# Substitutions in a minibinder against mannose-6-phosphate isomerase

The target is a bacterial mannose-6-phosphate isomerase.

Target sequence: MKEKMKKSNFNEDIVKLAQKNDYFRRVLLTTELSQLVVMSIQPGEDIGEETHDGIDQILSIVSGAGAAMIEGVTSPVKAGSVVVVPAGTRHNFVNTGKEPLKLYTVYAPPDHKDDTVHRTKADALTDPNEQHEE

Starting binder: DEEEEIRREFRRFVRLAKILIQALRDARAAGTDDEEELEERFEELLDDFREFLEENGLDNEANRRVLEELREEFEEALQ

Co-folded model of the target and the binder:
């Protein structure tokens, strides 16, 4: 029998969790109204251009250097940057540096299936739970 | 294979350079205080690109022209 994470007392060092994470995407916690995810983006890789209808996203950079592309405007991001992407906003994030771009992000409401893990971007691109036409 | 990986890395350098150039254009259009940081990142990227070319025997006239054109584009955006 698997032990379940205690939802009401999730209290963790998110900087440490994001830095330790080597997976492209790892869902840490899903509640009814929000979802906490850590990501690691390889040098030169991006998350992928997206628009989330009905979902806000808050993305916080823990380490590395990158660029945020929000509704056609490109700006630099670095450790300590936070980007708020309101629902319906076209966006992408690119690792423009030489080290992995480590970040955590909150979706409100949840965007991914609970317990989703994508070891690589290729895994994310082929995940049937992330596909609309397959 | 190693040759395909080198071509992919070449394209990655060009793409990242273009992203930083666009970030500079947008910073200037918006009046944000990002120019010095973007200059530092761009110079570091071009230095890395040049080293990549040298390490892979690709430091030829055509590829030096690619670096020159990227730098010219960045300088135009900076002005």
């Amino acid at each position: 029998m698997k032990e379940k994470m205690k939802k009401s007392n999730f209290n963790e060092d998110i900087v440490k969790l994001a830095q330790k994470n080597d997976y492209f995407r790892r869902v840490l916690l899903t509640t009814e109204l929000s979802q906490l995810v850590v990501m690691s983006i390889q040098p030169g890789e991006d998350i992928g251009e997206e628009t989330h209808d009905g979902i806000d996203q808050i993305l916080s950079i823990v380490s590395g250097a990158g660029a945020a592309m929000i509704e056609g405007v490109t700006s630099p991001v670095k450790a300590g940057s936070v980007v708020v992407v309101p629902a319906g906003t076209r966006h992408n994030f690119v690792n423009t540096g030489k080290e992995p771009l480590k970040l955590y992000t909150v979706y409100a409401p949840p965007d991914h299936k609970d317990d989703t893990v994508h070891r690589t971007k290729a895994d994310a691109l082929t995940d049937p739970n992330e596909q609309h036409e397959e | 294979d190693e040759e395909e990986e080198i071509r992919r890395e070449f394209r990655r350098f060009v793409r990242l350079a273009k992203i930083l150039i666009q970030a500079l254009r947008d910073a200037r259009a918006a009046g944000t205080d990002d120019e010095e940081e973007l200059e530092e990142r761009f110079e570091e990227l071009l230095d890395d690109f040049r080293e990549f070319l040298e390490e892979n025997g690709l430091d030829n006239e055509a590829n030096r022209r690619v670096l020159e054109e990227l730098r010219e584009e960045f300088e135009e955006a900076l002005q």

Every structure and every effect on binding described here comes from computational prediction, with nothing measured.

## Round 1: L16V

Leu16, in the binder's first helix, rests against the target's Gly44 and Thr96. If L16V is applied, predicted binding goes up.

Val16 keeps Thr96 and lets go of Gly44, while the binder's Arg41 gains a hydrogen bond to Thr96. The shorter side chain may let the helix settle more comfortably against these target loops. This design becomes the parent.

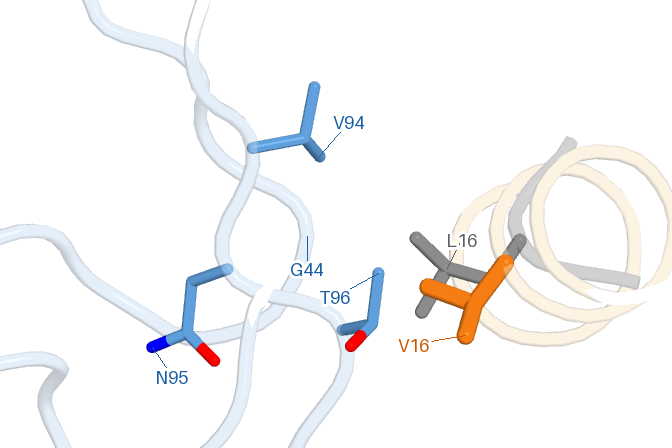
L16V beside target Gly44, Val94, Asn95 and Thr96, with the old side chain gray, the new one orange and target residues blue. The close-ups each come from a single predicted structure, whose polar contacts are dashed; some don't hold up in repeat predictions, and the text doesn't count them.

## Round 2: V14I

Val14 is in the first helix and has no steady contact with the target. Should V14I be made, recognition is predicted to continue essentially unaltered.

Ile14 makes no steady contact either, so its extra methylene probably has nothing to offer the interface. The parent stays.

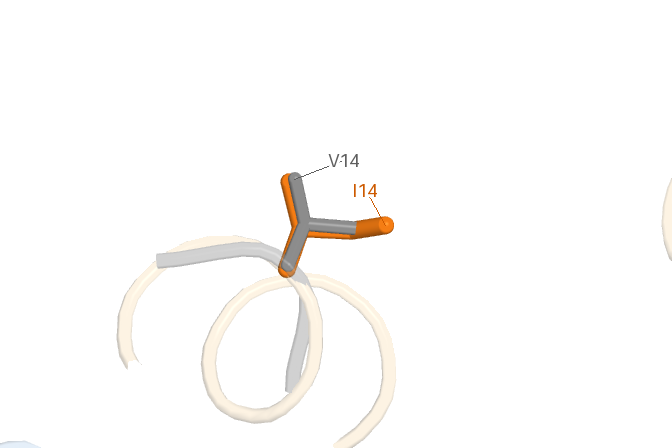
V14I, with no target residue near enough to be drawn.

## Round 3: R12K, L45A and D48N

Arg12 lies against target Pro43 and Gly44. In the binder's second helix, Leu45 has no steady target contact and Asp48 forms a salt bridge with target Lys98. Together these substitutions likely give a tighter binder than the parent.

Lys12 keeps Gly44 and pairs with the target's Glu45. Asn48 still touches Lys98 without the charge pairing, and Ala45 makes no steady contact. Elsewhere, binder Arg15 and Arg41 lose their hydrogen bonds to Gly44 and Thr96, respectively, and Glu37 loses a salt bridge to target Lys78. The new lysine pairing may outweigh these losses, but no substitution is tested alone. All three carry forward.

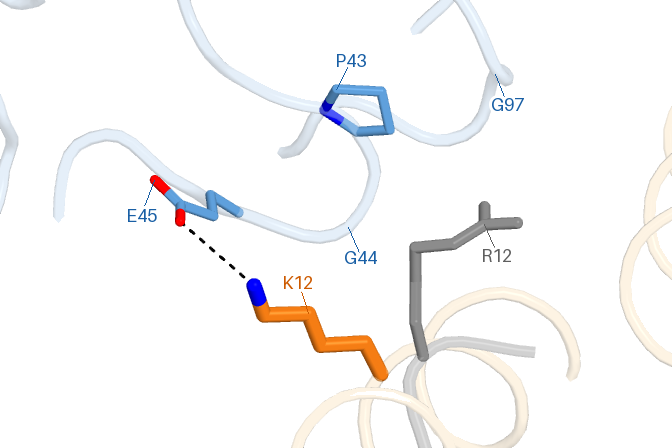
R12K near target Pro43, Gly44, Glu45 and Gly97.

## Round 4: E37P, L38M and R41Q

In the second helix, Glu37 grazes target Pro76 and Lys78, Leu38 leans on Pro76, and Arg41 hydrogen-bonds to the backbone of Gly66 and Val77. The model suggests that this set leaves affinity far lower than before.

Met38 keeps Pro76, but Pro37 has no steady contact, Gln41 only brushes Pro76 and Val77, and the binder's Asp34 comes off Pro76. Proline lacks the amide hydrogen a helix needs, so local distortion may compound the lost hydrogen bonds. The set is dropped.

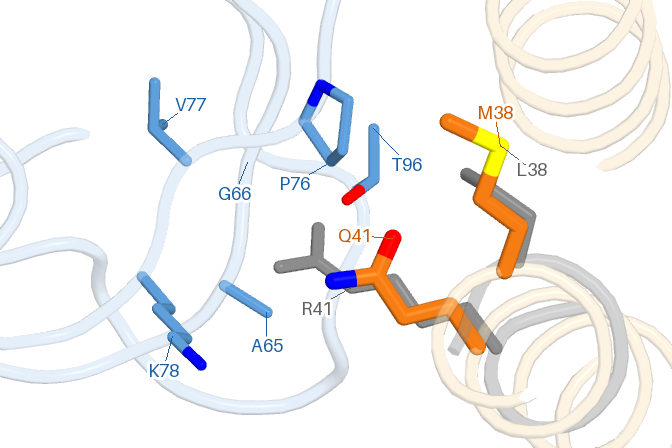
R41Q and L38M near target Ala65, Gly66, Pro76, Val77, Lys78 and Thr96.

## Round 5: D34E

Asp34, in a binder loop, sits against target Pro76. With D34E, computed binding stays flat.

Glu34 makes the same contact. A proline ring offers no partner for a carboxylate, so lengthening the acid presumably adds little. The parent stays.

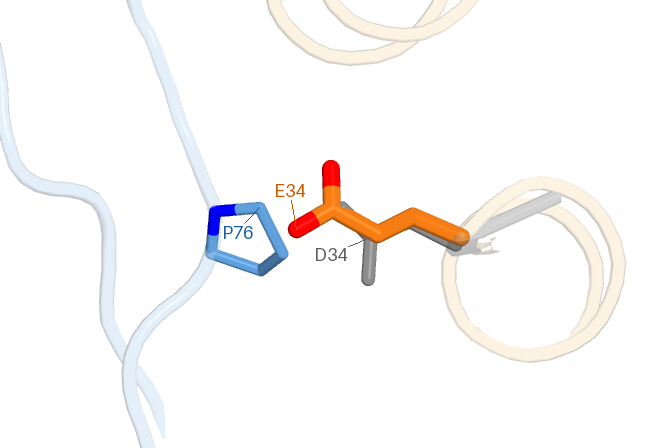
D34E beside target Pro76.

## Round 6: D26A and E37L

Asp26, in the first helix, touches target Val73 and hydrogen-bonds to the backbone of Thr74, while Glu37 skims Pro76 and Lys78. Should both substitutions be made, predicted recognition remains about the same.

Ala26 loses the hydrogen bond and hardly reaches either residue, whereas Leu37 settles onto Pro76. Binder Arg41 picks up target Ala65, and binder Glu51 pairs with Lys98. Gains and losses may cancel. Neither substitution is kept.

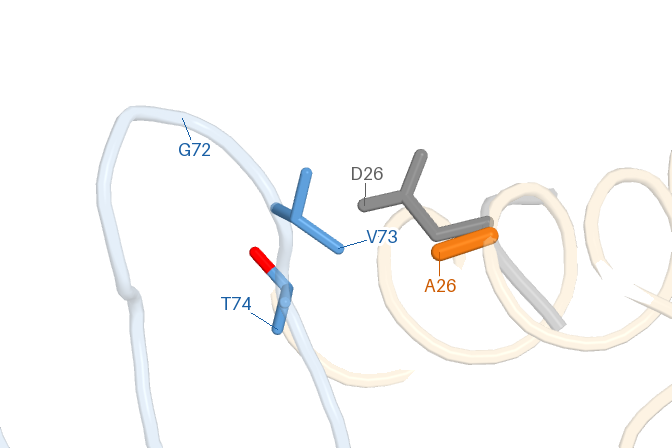
D26A near target Gly72, Val73 and Thr74.

## Round 7: R15F and D26H

Arg15, in the first helix, forms a salt bridge with target Asp46, and Asp26 holds Val73 and the Thr74 backbone. This pair likely makes a much looser binder than the parent.

Phe15 gives up the salt bridge for contact with target Val94. His26 retains Val73 and the hydrogen bond, and binder Ile19 gains Thr96. Losing the charge partner for Asp46 is the most visible cost, though histidine's bulk could contribute. The parent stays.

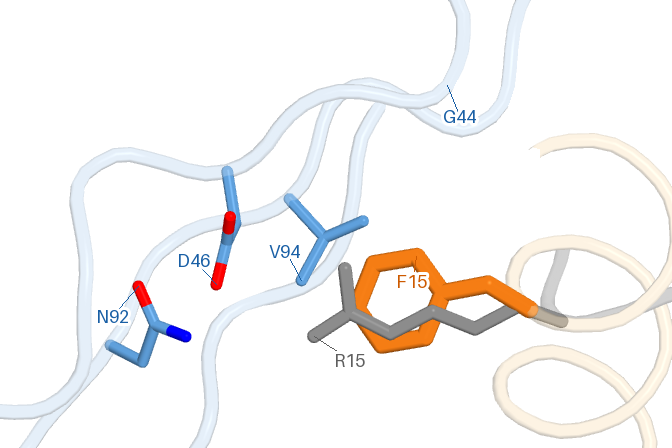
R15F near target Gly44, Asp46, Asn92 and Val94.

## Round 8: E9G, K18N and R41M

Glu9 and Lys18, in the first helix, make no steady target contact, while Arg41 bonds to the backbone of target Gly66 and Val77. The model suggests that these substitutions leave affinity about where it was.

Gly9 and Asn18 also lack steady contacts. Met41 cannot make arginine's hydrogen bonds but lies on Pro76, and binder Glu37 regains its salt bridge with Lys78. These contacts may compensate, so arginine appears replaceable in this setting. Nothing carries forward.

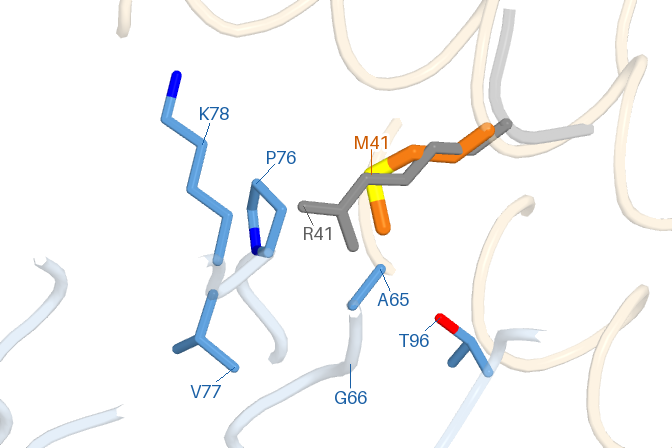
R41M near target Ala65, Gly66, Pro76, Val77, Lys78 and Thr96.

## Round 9: K12R, D26E and R41G

Lys12 touches target Gly44 and pairs with Glu45, Asp26 engages Val73 and Thr74, and Arg41 bonds to Gly66 and Val77. If all three substitutions are applied, predicted binding falls sharply.

Arg12 keeps Gly44 without the salt bridge, Glu26 preserves the aspartate's contacts, and Gly41 loses touch with the target. A new pairing of binder Glu51 with Lys98 does not rescue the design. Unlike methionine, glycine offers no replacement surface and also weakens helices, which may add to the loss at position 12. The set is discarded.

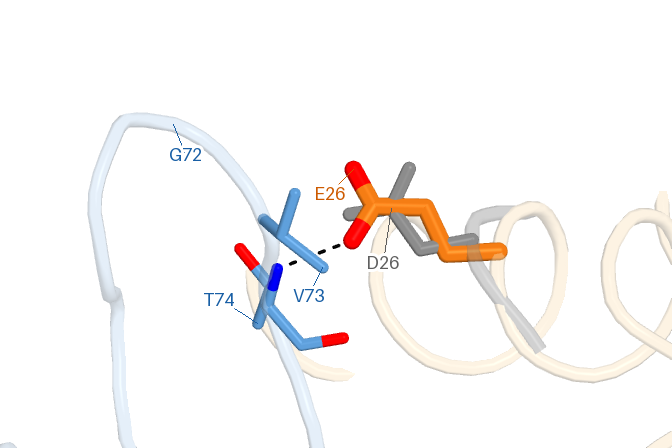
D26E near target Gly72, Val73 and Thr74.

## Round 10: D34M

The loop residue Asp34 rests on target Pro76. Should D34M be made, recognition is expected to be much as before.

Met34 keeps that contact, and binder Gln22 now touches target Thr74. With aspartate, glutamate and methionine faring alike, this position seems largely indifferent to charge. The parent stays.

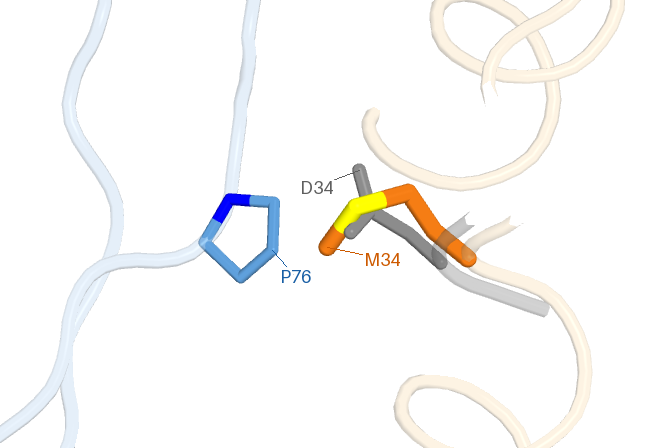
D34M beside target Pro76.

## Round 11: A30L and E37L

Ala30, in the first helix, has no steady target contact, and Glu37 only grazes target Pro76 and Lys78. The two leucines likely make the binder tighter than the parent.

Leu30 brushes target Val73, Leu37 sits on Pro76, and binder Arg41 gains Ala65. Leucine is a natural match for proline's nonpolar ring. E37L may have helped in round 6 too, masked by the loss of Asp26, but neither leucine is tested alone. This becomes the parent.

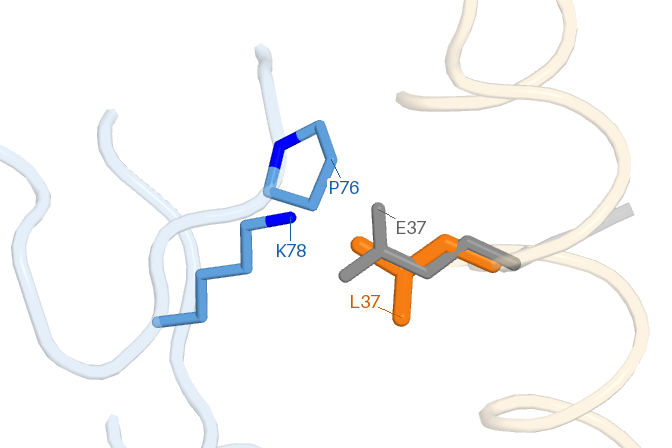
E37L beside target Pro76 and Lys78.

## Round 12: L30Y, L37E and E51Q

Leu30 lightly touches target Val73, Leu37 covers Pro76, and Glu51, in the second helix, has no steady contact. The model suggests that these substitutions leave affinity lower than before.

Tyr30 makes fuller contact with Val73, Glu37 still meets Pro76, and Gln51 makes no steady contact. Binder Asn48 loses Lys98. That loss, or returning a charge to the proline's surface, could explain the decline. The parent stays.

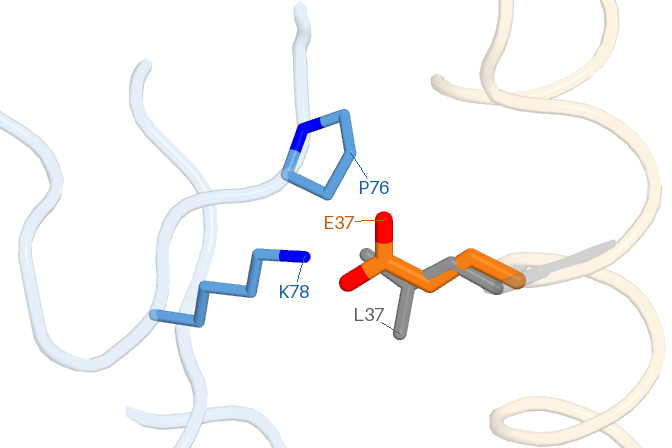
L37E beside target Pro76 and Lys78.

## Round 13: I19V

Ile19, in the first helix, lies across the target's strand residues Met69 and Val94. If I19V is applied, predicted binding holds roughly level.

Val19 keeps Met69 but no longer reaches Val94, while binder Gln22 gains Thr74. A slightly smaller hydrophobic residue seems adequate here. Ile19 is retained.

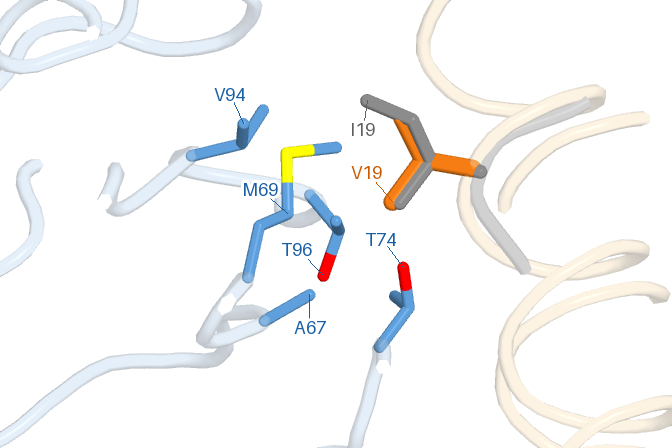
I19V near target Ala67, Met69, Thr74, Val94 and Thr96.

## Round 14: L20V, D26E and R41Q

Leu20, in the first helix, touches target Thr96, and Asp26 engages Val73 and the Thr74 backbone. Arg41 lies against Ala65 and bonds to the Val77 backbone. Should these substitutions be made, predicted recognition deteriorates badly.

Val20 keeps Thr96. Glu26 touches Val73 and Thr74 without the hydrogen bond, and Gln41 keeps its bond to Val77 but loses Ala65. Binder Ala23 and Leu37 gain Ser75 and Lys78, respectively. D26E and R41Q have each appeared in another poor combination, making both suspects, though the contacts hardly explain so large a drop. The set is dropped.

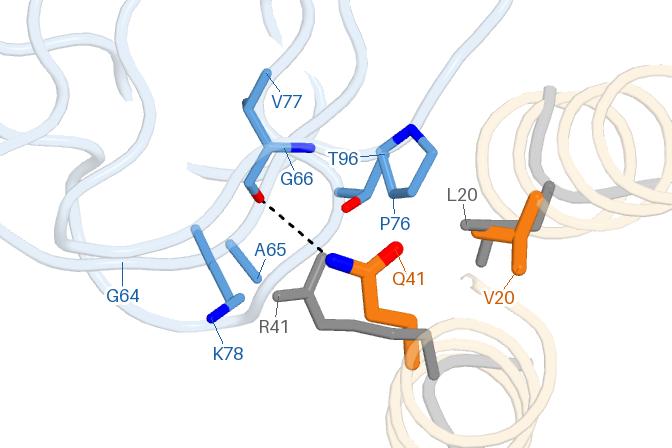
R41Q and L20V near target Gly64, Ala65, Gly66, Pro76, Val77, Lys78 and Thr96.

## Round 15: V16H and A23N

Val16 and Ala23, on the same face of the first helix, touch target Thr96 and Thr74, respectively. This pair likely makes a far looser binder than the parent.

The model cannot place the variant on the target reliably, so no new contacts can be assigned. Both substitutions put larger, polar groups at small nonpolar positions, and crowding is a plausible cause. The parent stays.

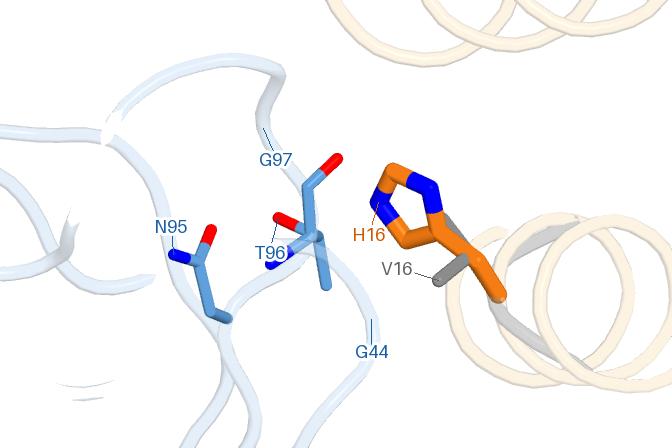
V16H, laid onto the parent's pose, near target Gly44, Asn95, Thr96 and Gly97.

## Round 16: K12P, L37F and N48Q

Lys12 engages target Gly44 and Glu45, Leu37 rests on Pro76, and Asn48 touches Lys98. The model suggests that this set leaves affinity much lower than before.

Pro12 has no steady contact, Phe37 spans Pro76 and Lys78, and Gln48 keeps Lys98. Binder Arg41 loses both Ala65 and its bond to Val77. Proline removes a salt bridge and may bend the first helix, while phenylalanine might disturb Arg41 a turn away. None is kept.

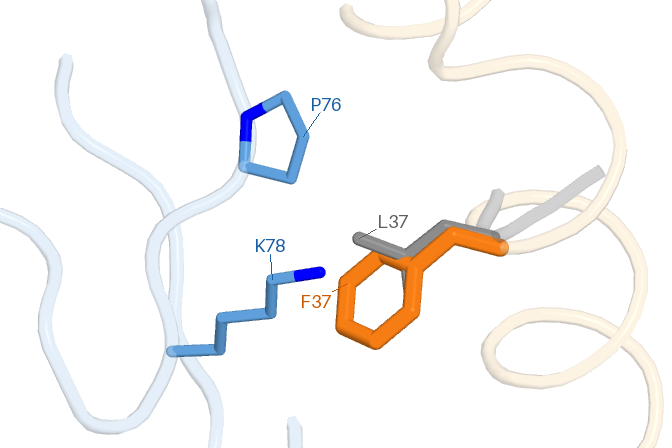
L37F beside target Pro76 and Lys78.

## Round 17: K12E and A23S

Lys12 touches target Gly44 and pairs with Glu45, and Ala23 sits against Thr74. If both substitutions are applied, predicted binding drops steeply.

Glu12 keeps Gly44 but loses the salt bridge, and Ser23 still touches Thr74. Repulsion from the target's Glu45 and neighbouring Asp46 is a likely reason, although serine's hydroxyl may also be unwelcome. The parent stays.

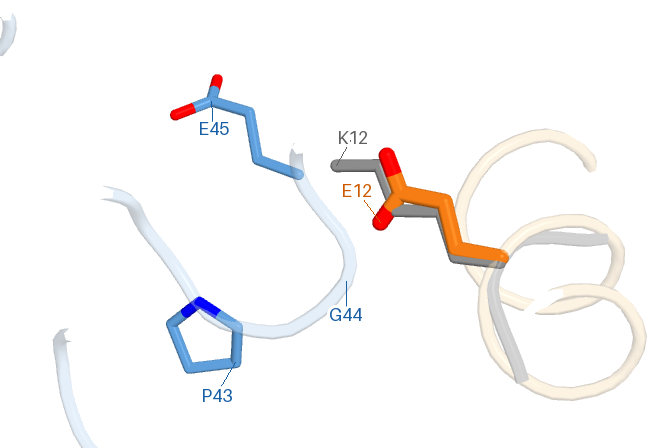
K12E near target Pro43, Gly44 and Glu45.

## The best design and what the target wants

The best design comes from round 11 and carries R12K, L16V, A30L, E37L, L45A and D48N. It is predicted to bind far better than the starting design, with a confidently modelled interface.

Final binder: DEEEEIRREFRKFVRVAKILIQALRDARALGTDDEELLEERFEEALDNFREFLEENGLDNEANRRVLEELREEFEEALQ

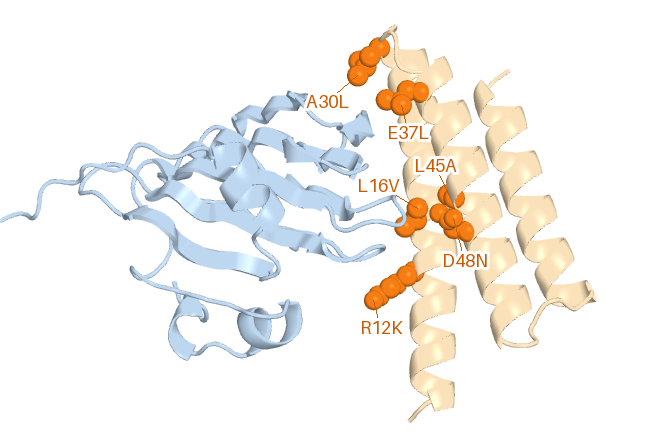
The final complex, with the target pale blue, the binder pale orange and side chains that differ from the start as orange spheres.

The predictions favor positive charge facing the target's acidic loop, with binder Lys12 at Glu45 and Arg15 at Asp46. Along the first helix they favor compact nonpolar residues: Val16 and Leu20 at Thr96, isoleucine or valine at 19 against Met69, and Ala23 at Thr74. Asp26 adds a hydrogen bond to the Thr74 backbone, and Leu30 lies near Val73.

Around target Pro76, the predictions favor leucines at binder positions 37 and 38, while 34 is permissive. Position 41 seems to need a long side chain, either arginine reaching Ala65 and the Val77 backbone or, in one combination, methionine on Pro76. Neutral Asn48 appears sufficient beside target Lys98.

The predictions argue against helix prolines, replacing Lys12 or Arg15, polar residues at 16 and 23, glutamate at 26, and glycine or glutamine at 41. These warnings all come from combined substitutions, so each is provisional.